# Editing a nanobody against a Micromonospora carrier domain

The target is a carrier domain-containing protein from Micromonospora, and the sequence used here may be just one domain of it.

Target sequence: MTGLPEPTGLHEPVAAILRDEVLAAVLPGLDVQPTANLFESGADSLALIRLVNRANRVFEVEVDAAAFFQQPTSDVLTRLVVDQLQGGTGPGAAQ

The binder is a nanobody, with residues numbered sequentially along the chain rather than by an antibody scheme.

Starting nanobody: QVQLVESGGGMVQPGGSLRLSCAASGFTEHISMMSWVRRAPGKGPEWVSTIIVSSGITSYADSVKGRFTISRDNAKNTLYLQMNSLKPEDTALYYCTALAFRLVGGRKIAFQYWGQGTQVTVSS

Here is the predicted structure of the unmutated complex.
């Protein structure tokens, strides 16, 4: 019997799906570091809204676009999705 | 609660293939994502692959892309990992994990469940 596994976070699977199914769909051909500001990399406001909407559809979560726009990187989008999957606060959300 | 039981591990030579299975039971209709995670001797957990149950969307770690295929039989609530072109670096204890949402007091809360793991050993 092996010891209990250390839990791996949701960050890696979410980041991979965001890269392959969300970023690639909305911003095809854009190849940037996860910390790169997407505005500075050529995305406009509509593209950022579309990223949030698609992420919400793919993961069945409700990320707020305003939170993403404060620091619009794929790392931030990943964290916002992971936070929703692990539970937010308030009624109708995971705690 | 969800119970996960892995099987299909074993010893194989480099270049060989194995198919892992993970049988899910319990409150399986609430599972949103299932993943394979592996732990090599002396190392921490490494994510391998994920499937989103509702859409069938799959994703893979770079180290296994093109060699491993995740799939799920929804009717049997069984997750699979087909592993081809196995390398010594793939030697690990492979875990099945599931993320499930439940309503607790009117709130949607996510729970992560783990199986016991199945050993894969790739050696010449």
């Amino acid at each position: 019997m092996t010891g209990l596994p250390e839990p791996t976070g949701l960050h890696e699977p979410v980041a991979a799906i965001l890269r392959d199914e969300v970023l690639a769909a909305v911003l095809p051909g854009l190849d940037v570091q996860p910390t790169a500001n997407l505005f500075e990399s050529g995305a406009d406001s509509l593209a950022l809204i579309r990223l949030v909407n698609r992420a919400n559809r793919v993961f069945e979560v409700e990320v707020d676009a305003a939170a993403f726009f404060q620091q619009p990187t794929s790392d931030v989008l990943t964290r916002l999705v992971v936070d929703q999957l692990q539970g937010g606060t308030g009624p109708g959300a995971a705690q | 609660q969800v119970q996960l039981v892995e099987s299909g591990g074993g010893m194989v030579q480099p270049g060989g293939s194995l198919r892992l299975s993970c049988a899910a039971s319990g409150f399986t209709e609430h599972i949103s994502m299932m993943s394979w995670v592996r732990r090599a001797p002396g190392k921490g957990p490494e994510w391998v692959s994920t499937i989103i149950v509702s859409s069938g969307i799959t994703s893979y770690a770079d180290s296994v892309k093109g060699r491993f295929t995740i799939s799920r039989d929804n009717a049997k609530n069984t997750l699979y990992l087909q592993m081809n072109s196995l390398k010594p670096e793939d030697t690990a204890l492979y875990y099945c994990t599931a993320l499930a949402f439940r309503l607790v007091g009117g709130r949607k809360i996510a729970f992560q469940y783990w199986g016991q793991g199945t050993q894969v050993t790739v050696s010449s």

The site is mostly helical. Target Leu10, Pro13, Ala16, Ile17, Val58, Phe59 and Leu85 offer nonpolar surface, alongside acidic residues such as Glu12, Glu21 and Glu60. The nanobody meets it with all three binding loops (CDRs) and part of its framework.

Every structure and binding effect described here is a computational prediction, not a measurement. Each mutant is built from the best design so far, called the template, and compared with it.

## Ser59 to Leu

Binder Ser59, in CDR2, rests against target Ile17. Owing to its change to Leu, the complex is predicted to weaken greatly. The mutant cannot be placed reliably on the target, so its contacts are unknown, but leucine may need more room than this spot offers.

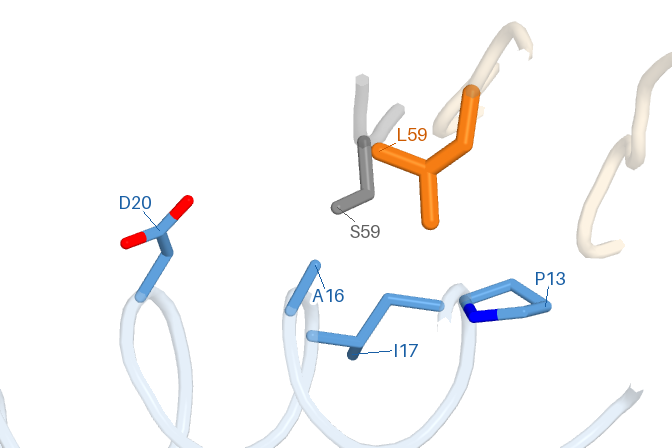
Ser59 to Leu, with the old side chain in gray, the new one in orange, and target Pro13, Ala16, Ile17 and Asp20 in blue. Dashes in these pictures mark polar contacts in a single prediction; the text follows the consensus of the predictions, so the two can differ.

## Leu99 to Asp and Ile109 to Leu

In CDR3, Leu99 touches target Leu10, while Ile109 has no lasting contact. The variant with Asp99 and Leu109 is predicted to be a weaker binder than the template. No dependable binding orientation emerges. Placing a carboxylate beside a nonpolar side chain is a plausible cost, though the two edits are not separated.

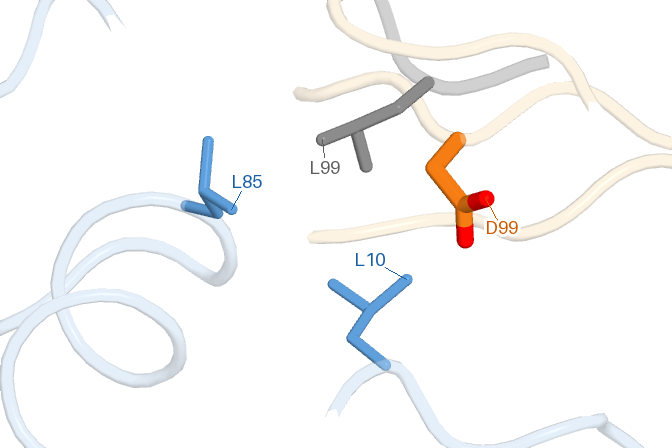
Leu99 to Asp, with target Leu10 and Leu85.

## Ile109 to Glu and Phe111 to Ile

Neither of these CDR3 residues touches the target consistently. With Glu109 and Ile111, predicted binding improves, and this mutant becomes the template.

The new side chains make no lasting contact either, but binder Met33 now meets target Leu85, and binder Ala110 meets target Gln86. The pair may act indirectly, by changing how the loop sits.

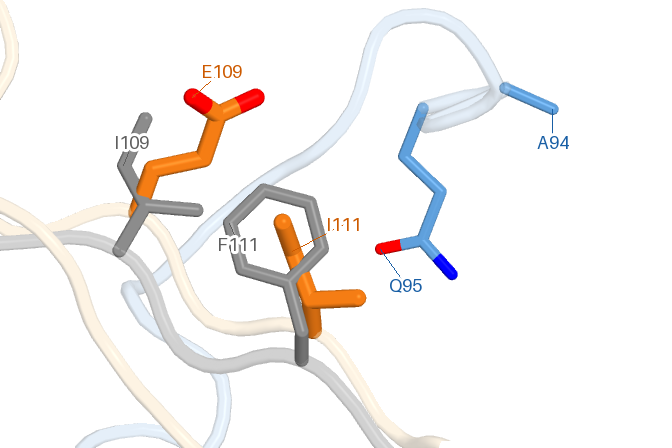
Ile109 to Glu and Phe111 to Ile, with target Ala94 and Gln95.

## Ser59 to Val

Binder Ser59 still lies against target Ile17. The bottom line on valine here is poorer predicted binding. Val59 touches target Ala16 as well as Ile17, so added contact does not guarantee a gain. Its branched, nonpolar side chain may suit this setting less well than serine's small hydroxyl.

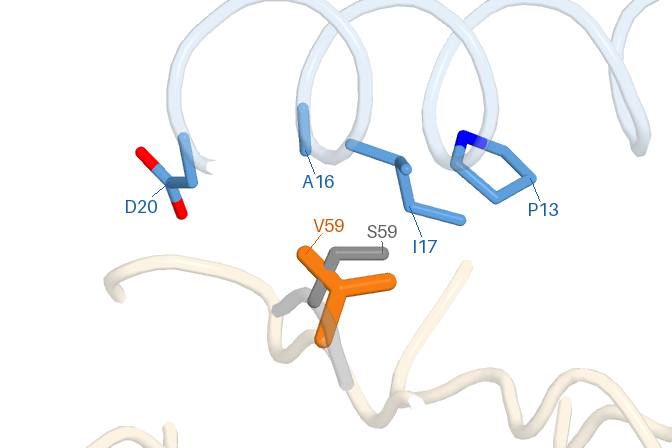
Ser59 to Val, with target Pro13, Ala16, Ile17 and Asp20.

## Ser59 to Trp and Leu99 to Val

In the template, Ser59 contacts target Ile17, and Leu99 contacts target Leu10 and Leu85. Owing to the two edits, the modelled complex weakens sharply.

Trp59 lies on target Ala16 and Ile17, while Val99 only grazes Leu85. The nanobody shifts, and its Ile57 leaves target Val58. Excess bulk at one position and lost reach at the other could both contribute.

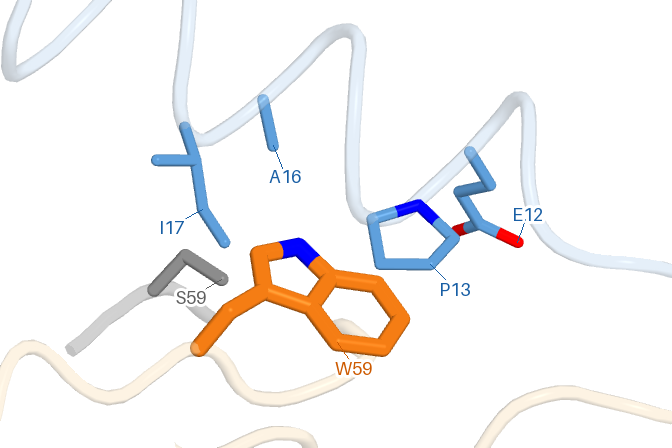
Ser59 to Trp, with target Glu12, Pro13, Ala16 and Ile17.

## Leu99 to Arg

This edit replaces the binder leucine that sits against target Leu10 and Leu85. Compared with the template, the Arg99 variant is expected to be by far the weaker binder. It finds no reliable placement. A charged group gives up favorable interactions with water when buried, and two leucines probably offer nothing in return.

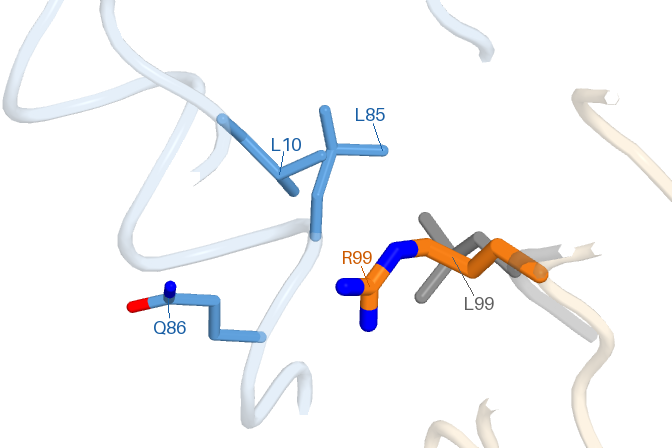
Leu99 to Arg, with target Leu10, Leu85 and Gln86.

## Met33 to Tyr and Thr50 to Pro

Met33 in CDR1 touches target Leu85, and Thr50 in CDR2 touches target Pro13. With Tyr33 and Pro50, computed binding weakens greatly.

The nanobody moves, leaving Tyr33 just brushing target Ile17 and Pro50 without a steady partner. Proline may disturb the backbone of its strand, and tyrosine is less adaptable than methionine, so either could be responsible.

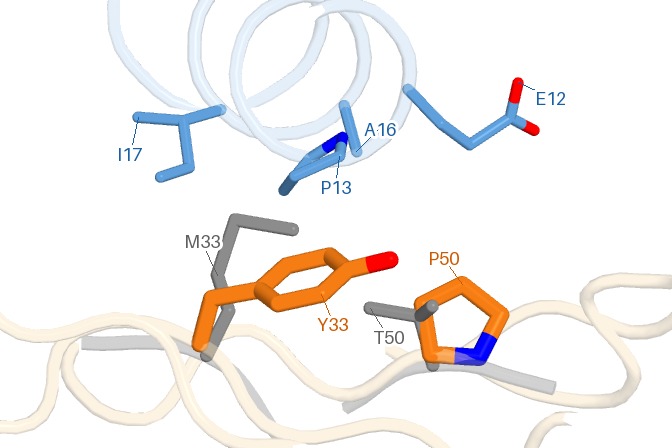
Met33 to Tyr and Thr50 to Pro, with the old binder laid onto the new pose beside target Glu12, Pro13, Ala16 and Ile17.

## Ile52 to Pro and Leu99 to Ile

Ile52 in CDR2 spans target Ile17, Val58 and Phe59, while binder Leu99 meets target Leu10 and Leu85. The net result of this pair is much poorer predicted binding. The mutant's position is too uncertain to read contacts from. Proline could remove useful packing and distort CDR2, but the altered branching at position 99 may also matter.

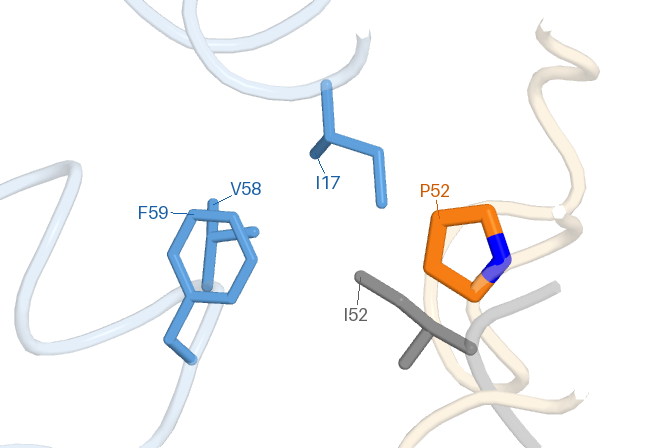
Ile52 to Pro, with target Ile17, Val58 and Phe59.

## Thr50 to Phe

Binder Thr50 sits against target Pro13. Owing to its replacement by Phe, the complex is predicted to become far weaker.

The ring reaches target Leu10, Val14 and Ile17, and the nanobody is repositioned. Some contacts form elsewhere, but binder Trp47, Ile52 and Ile57 lose target Glu12, Ile17 and Val58, respectively. The ring seems to fit only at the expense of existing packing.

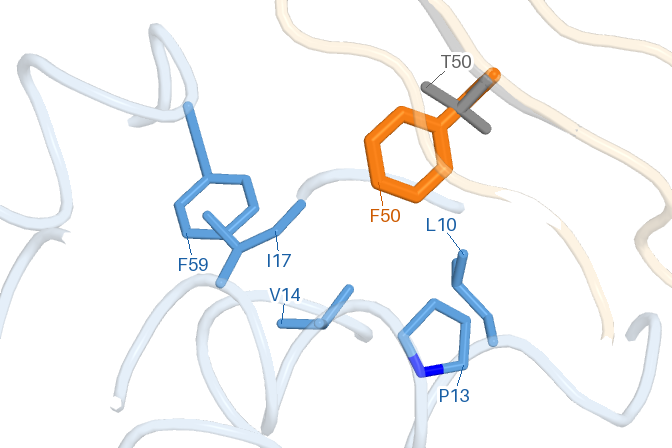
Thr50 to Phe, with the old binder laid onto the new pose beside target Leu10, Pro13, Val14, Ile17 and Phe59.

## Ser32 to Phe

Ser32 in CDR1 has no steady partner on the target. The Phe32 variant is predicted to be the stronger binder and takes over as the template.

Its ring lies against target Phe59 and Glu60. Binder Trp114 also gains target Thr8, although binder Met33 loses target Leu85, Ile52 loses target Phe59, and Ser54 loses its hydrogen bond to target Glu60. Aromatic packing from a previously idle position appears to outweigh those losses.

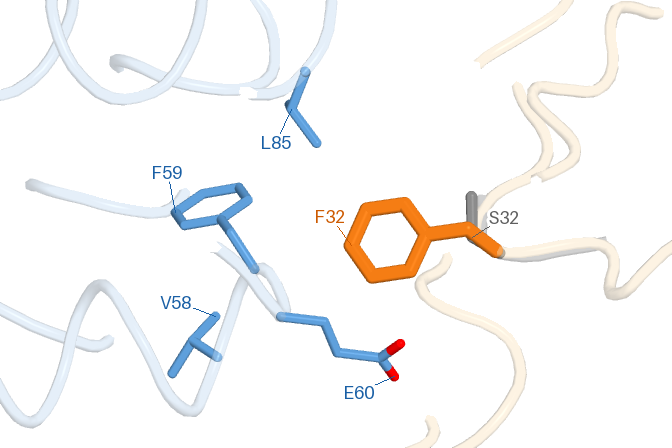
Ser32 to Phe, with target Val58, Phe59, Glu60 and Leu85.

## Ser59 to Val alongside Phe32

Binder Ser59 keeps its contact with target Ile17 in this template. With valine in its place, predicted binding holds about steady, and serine is retained.

Val59 again touches target Ala16 and Ile17. Binder Phe101 gains target Glu60, while binder Trp114 loses target Thr8. The earlier cost of valine apparently depends on the surrounding design.

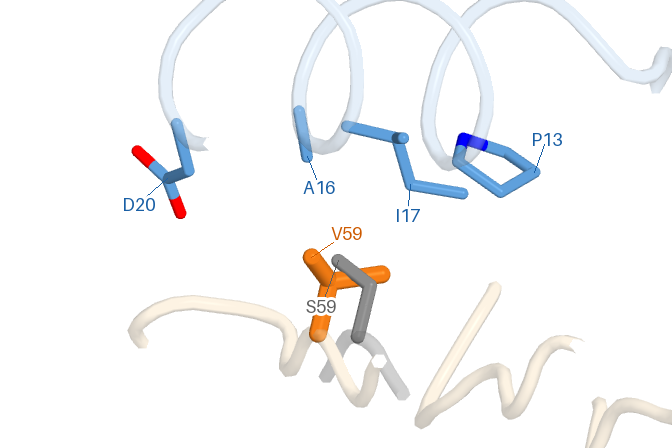
Ser59 to Val, with target Pro13, Ala16, Ile17 and Asp20.

## His30 to Arg

His30 in CDR1 makes only glancing contact with target Glu60. The bottom line on Arg30 is improved predicted binding, and the edit is carried forward.

Arginine forms a salt bridge with that glutamate, while binder Trp114 loses target Thr8. A long, positively charged side chain probably engages the acid better than the shorter, mostly neutral histidine.

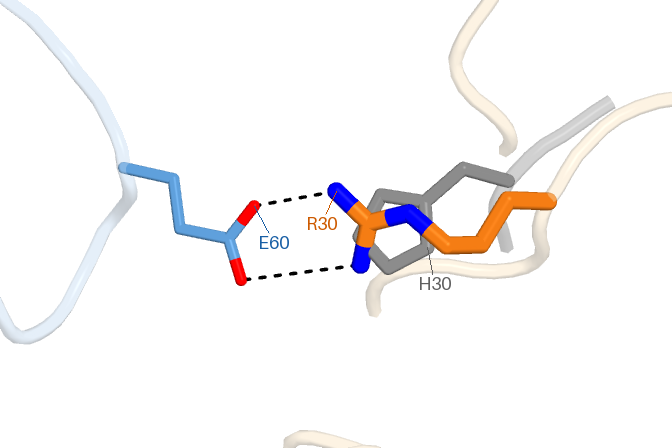
His30 to Arg, with target Glu60.

## Thr50 to Trp and Phe101 to Ile

Binder Thr50 touches target Pro13, and Phe101 in CDR3 lies on target Glu60 and Leu85. Owing to these edits, the modelled complex weakens severely.

Trp50 contacts target Pro13 and Ala16, while Ile101 scarcely reaches Leu85. New hydrogen bonds from binder Ser54 to target Glu60 and from binder Ser59 to target Asp20 do not compensate. Bulk at position 50 is a suspect, given the Phe50 result, but so is the lost ring at 101.

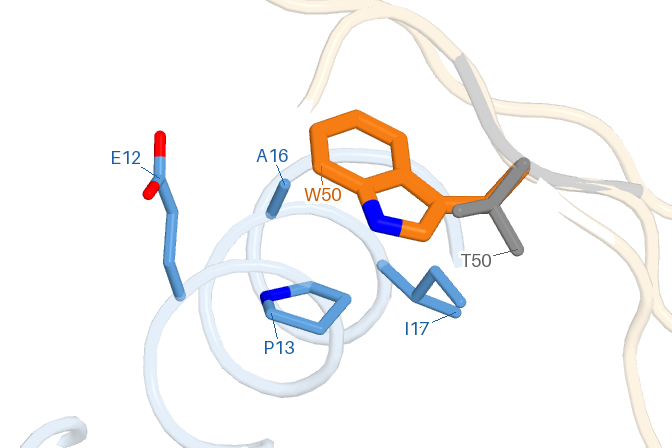
Thr50 to Trp, with target Glu12, Pro13, Ala16 and Ile17.

## Arg30 to Tyr and Ile52 to Leu

Binder Arg30 pairs with target Glu60, and binder Ile52 touches target Ile17. The double variant is predicted to be neither clearly stronger nor weaker, so the template stays.

Tyr30 lies against target Glu60 and hydrogen-bonds to it, Leu52 keeps target Ile17, and binder Met33 picks up target Pro13. Each replacement may do roughly its predecessor's job, although opposing effects could also cancel.

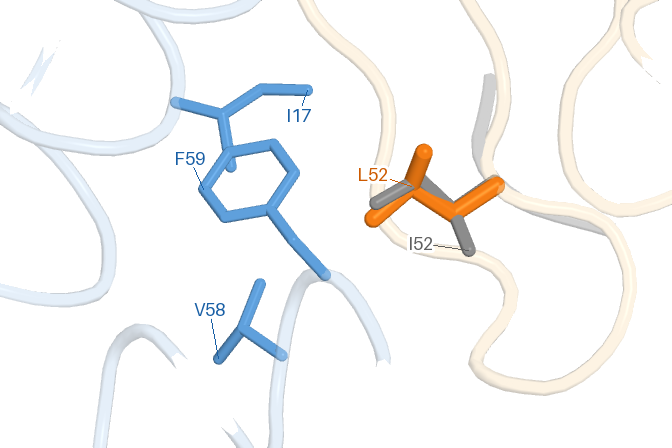
Ile52 to Leu, with target Ile17, Val58 and Phe59.

## Ser59 to Val alongside Arg30 and Phe32

The partner of binder Ser59 is still target Ile17. With Val59, computed binding is essentially unchanged, and the edit is not kept. Valine adds target Ala16 as before, with no other contact changes. Any benefit from that packing may be offset by a tighter fit or the missing hydroxyl.

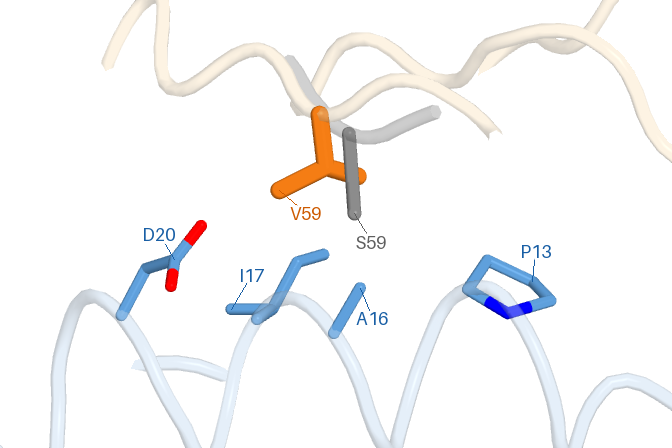
Ser59 to Val, with target Pro13, Ala16, Ile17 and Asp20.

## Ser59 to Leu alongside Arg30 and Phe32

Leucine now replaces the same binder serine beside target Ile17. The upshot is far poorer predicted binding.

Leu59 touches target Ala16, Ile17 and Asp20, and binder Met33, Ala110 and Gln112 gain contacts too. These gains do not explain the decline. Taken together, the edits at position 59 suggest a size limit, with valine on the borderline.

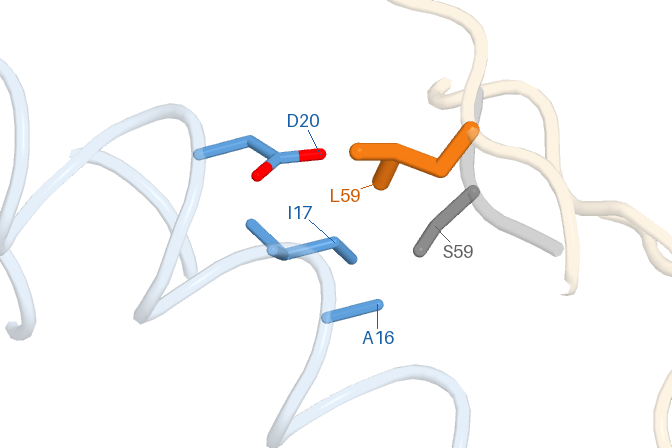
Ser59 to Leu, with target Ala16, Ile17 and Asp20.

## Leu99 to Met and Ala110 to Tyr

In this template's CDR3, Leu99 only skims target Leu10 and Leu85, and Ala110 hardly reaches target Leu85. Owing to Met99 and Tyr110, the complex is predicted to strengthen, and both enter the template.

Met99 settles against both leucines. Tyr110 contacts target Glu60, Val61, Gln84 and Leu85 and hydrogen-bonds to the Glu60 backbone. The nanobody shifts, bringing its Met33 onto target Phe59 and its Ile52 onto target Val58, while its Phe101 leaves target Leu85. Methionine's flexible reach and tyrosine's broad ring may both help, but their shares are unknown.

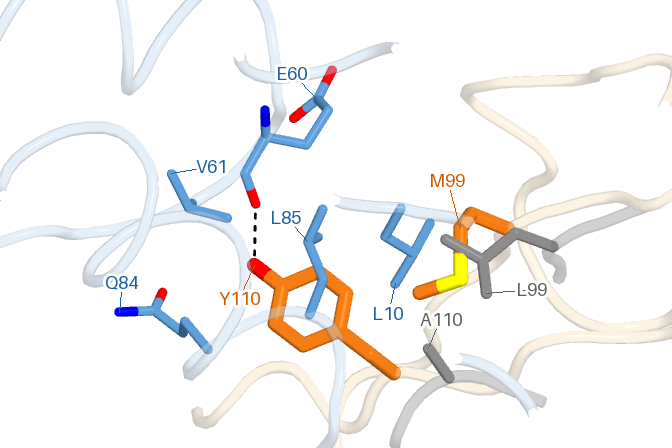
Ala110 to Tyr and Leu99 to Met, with target Leu10, Glu60, Val61, Gln84 and Leu85.

## Phe101 to His

Binder Phe101 now rests on target Glu60. The His101 variant is expected to bind about as well as the template, which stays in place.

Histidine hydrogen-bonds to Glu60, but binder Lys108 loses its salt bridge to that residue and binder Tyr110 stops packing against it. This looks like an even trade around a shared partner.

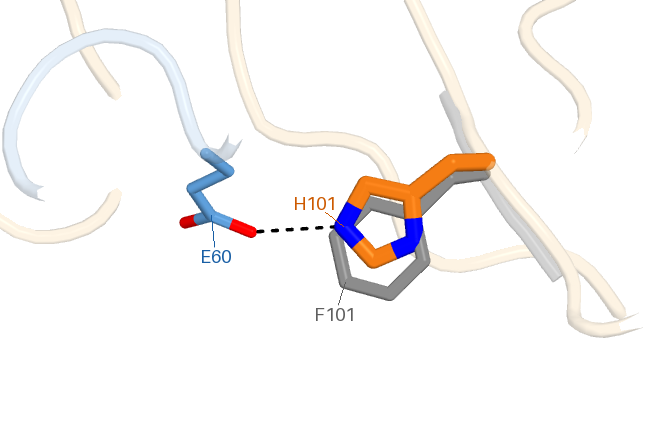
Phe101 to His, with target Glu60.

## The resulting design

The best design is the template that emerges from Leu99 to Met and Ala110 to Tyr. It also carries His30 to Arg, Ser32 to Phe, Ile109 to Glu and Phe111 to Ile. It is predicted to bind far better than the starting nanobody, and its interface is modelled with confidence.

Final nanobody: QVQLVESGGGMVQPGGSLRLSCAASGFTERIFMMSWVRRAPGKGPEWVSTIIVSSGITSYADSVKGRFTISRDNAKNTLYLQMNSLKPEDTALYYCTAMAFRLVGGRKEYIQYWGQGTQVTVSS

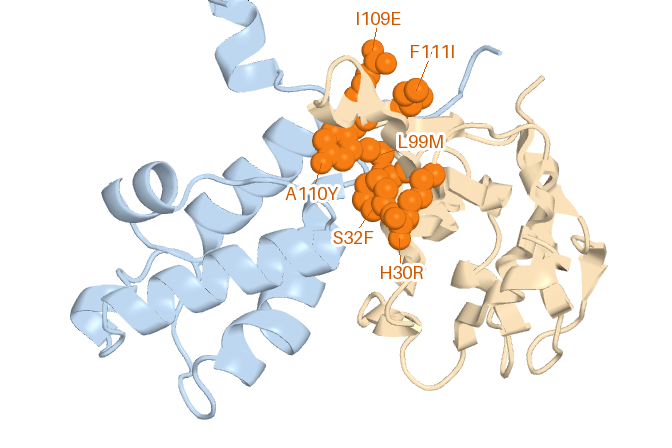
The whole final complex, with the target in pale blue, the binder in pale orange and the side chains that differ from the start as orange spheres.

## What this target wants from a binder

The predictions favor nonpolar coverage of the helical surface. Binder Trp47 and Thr50 cover target Pro13, while binder Ile52 and Ile57 cover target Ile17 and Val58. An aromatic ring at binder position 32 joins Met33 against target Phe59. Toward target Leu10 and Leu85, flexible Met99 and aromatic Tyr110 are favored as a pair. Glu109 with Ile111 also helps, apparently indirectly.

Target Glu60 is the main polar partner, engaged by binder Arg30 when that edit is introduced and by Lys108 and Tyr110 in the final model. Positive charges and hydrogen-bond donors suit it, and either Phe or His serves at binder position 101.

The predictions favor keeping binder positions 50 and 59 small, as Thr and Ser, and position 99 uncharged. Proline at 50 or 52 is also best avoided, though each is seen only in a double mutant. Added bulk tends to pay where the binder has little contact to begin with, and to cost where a small residue already sits against the helix.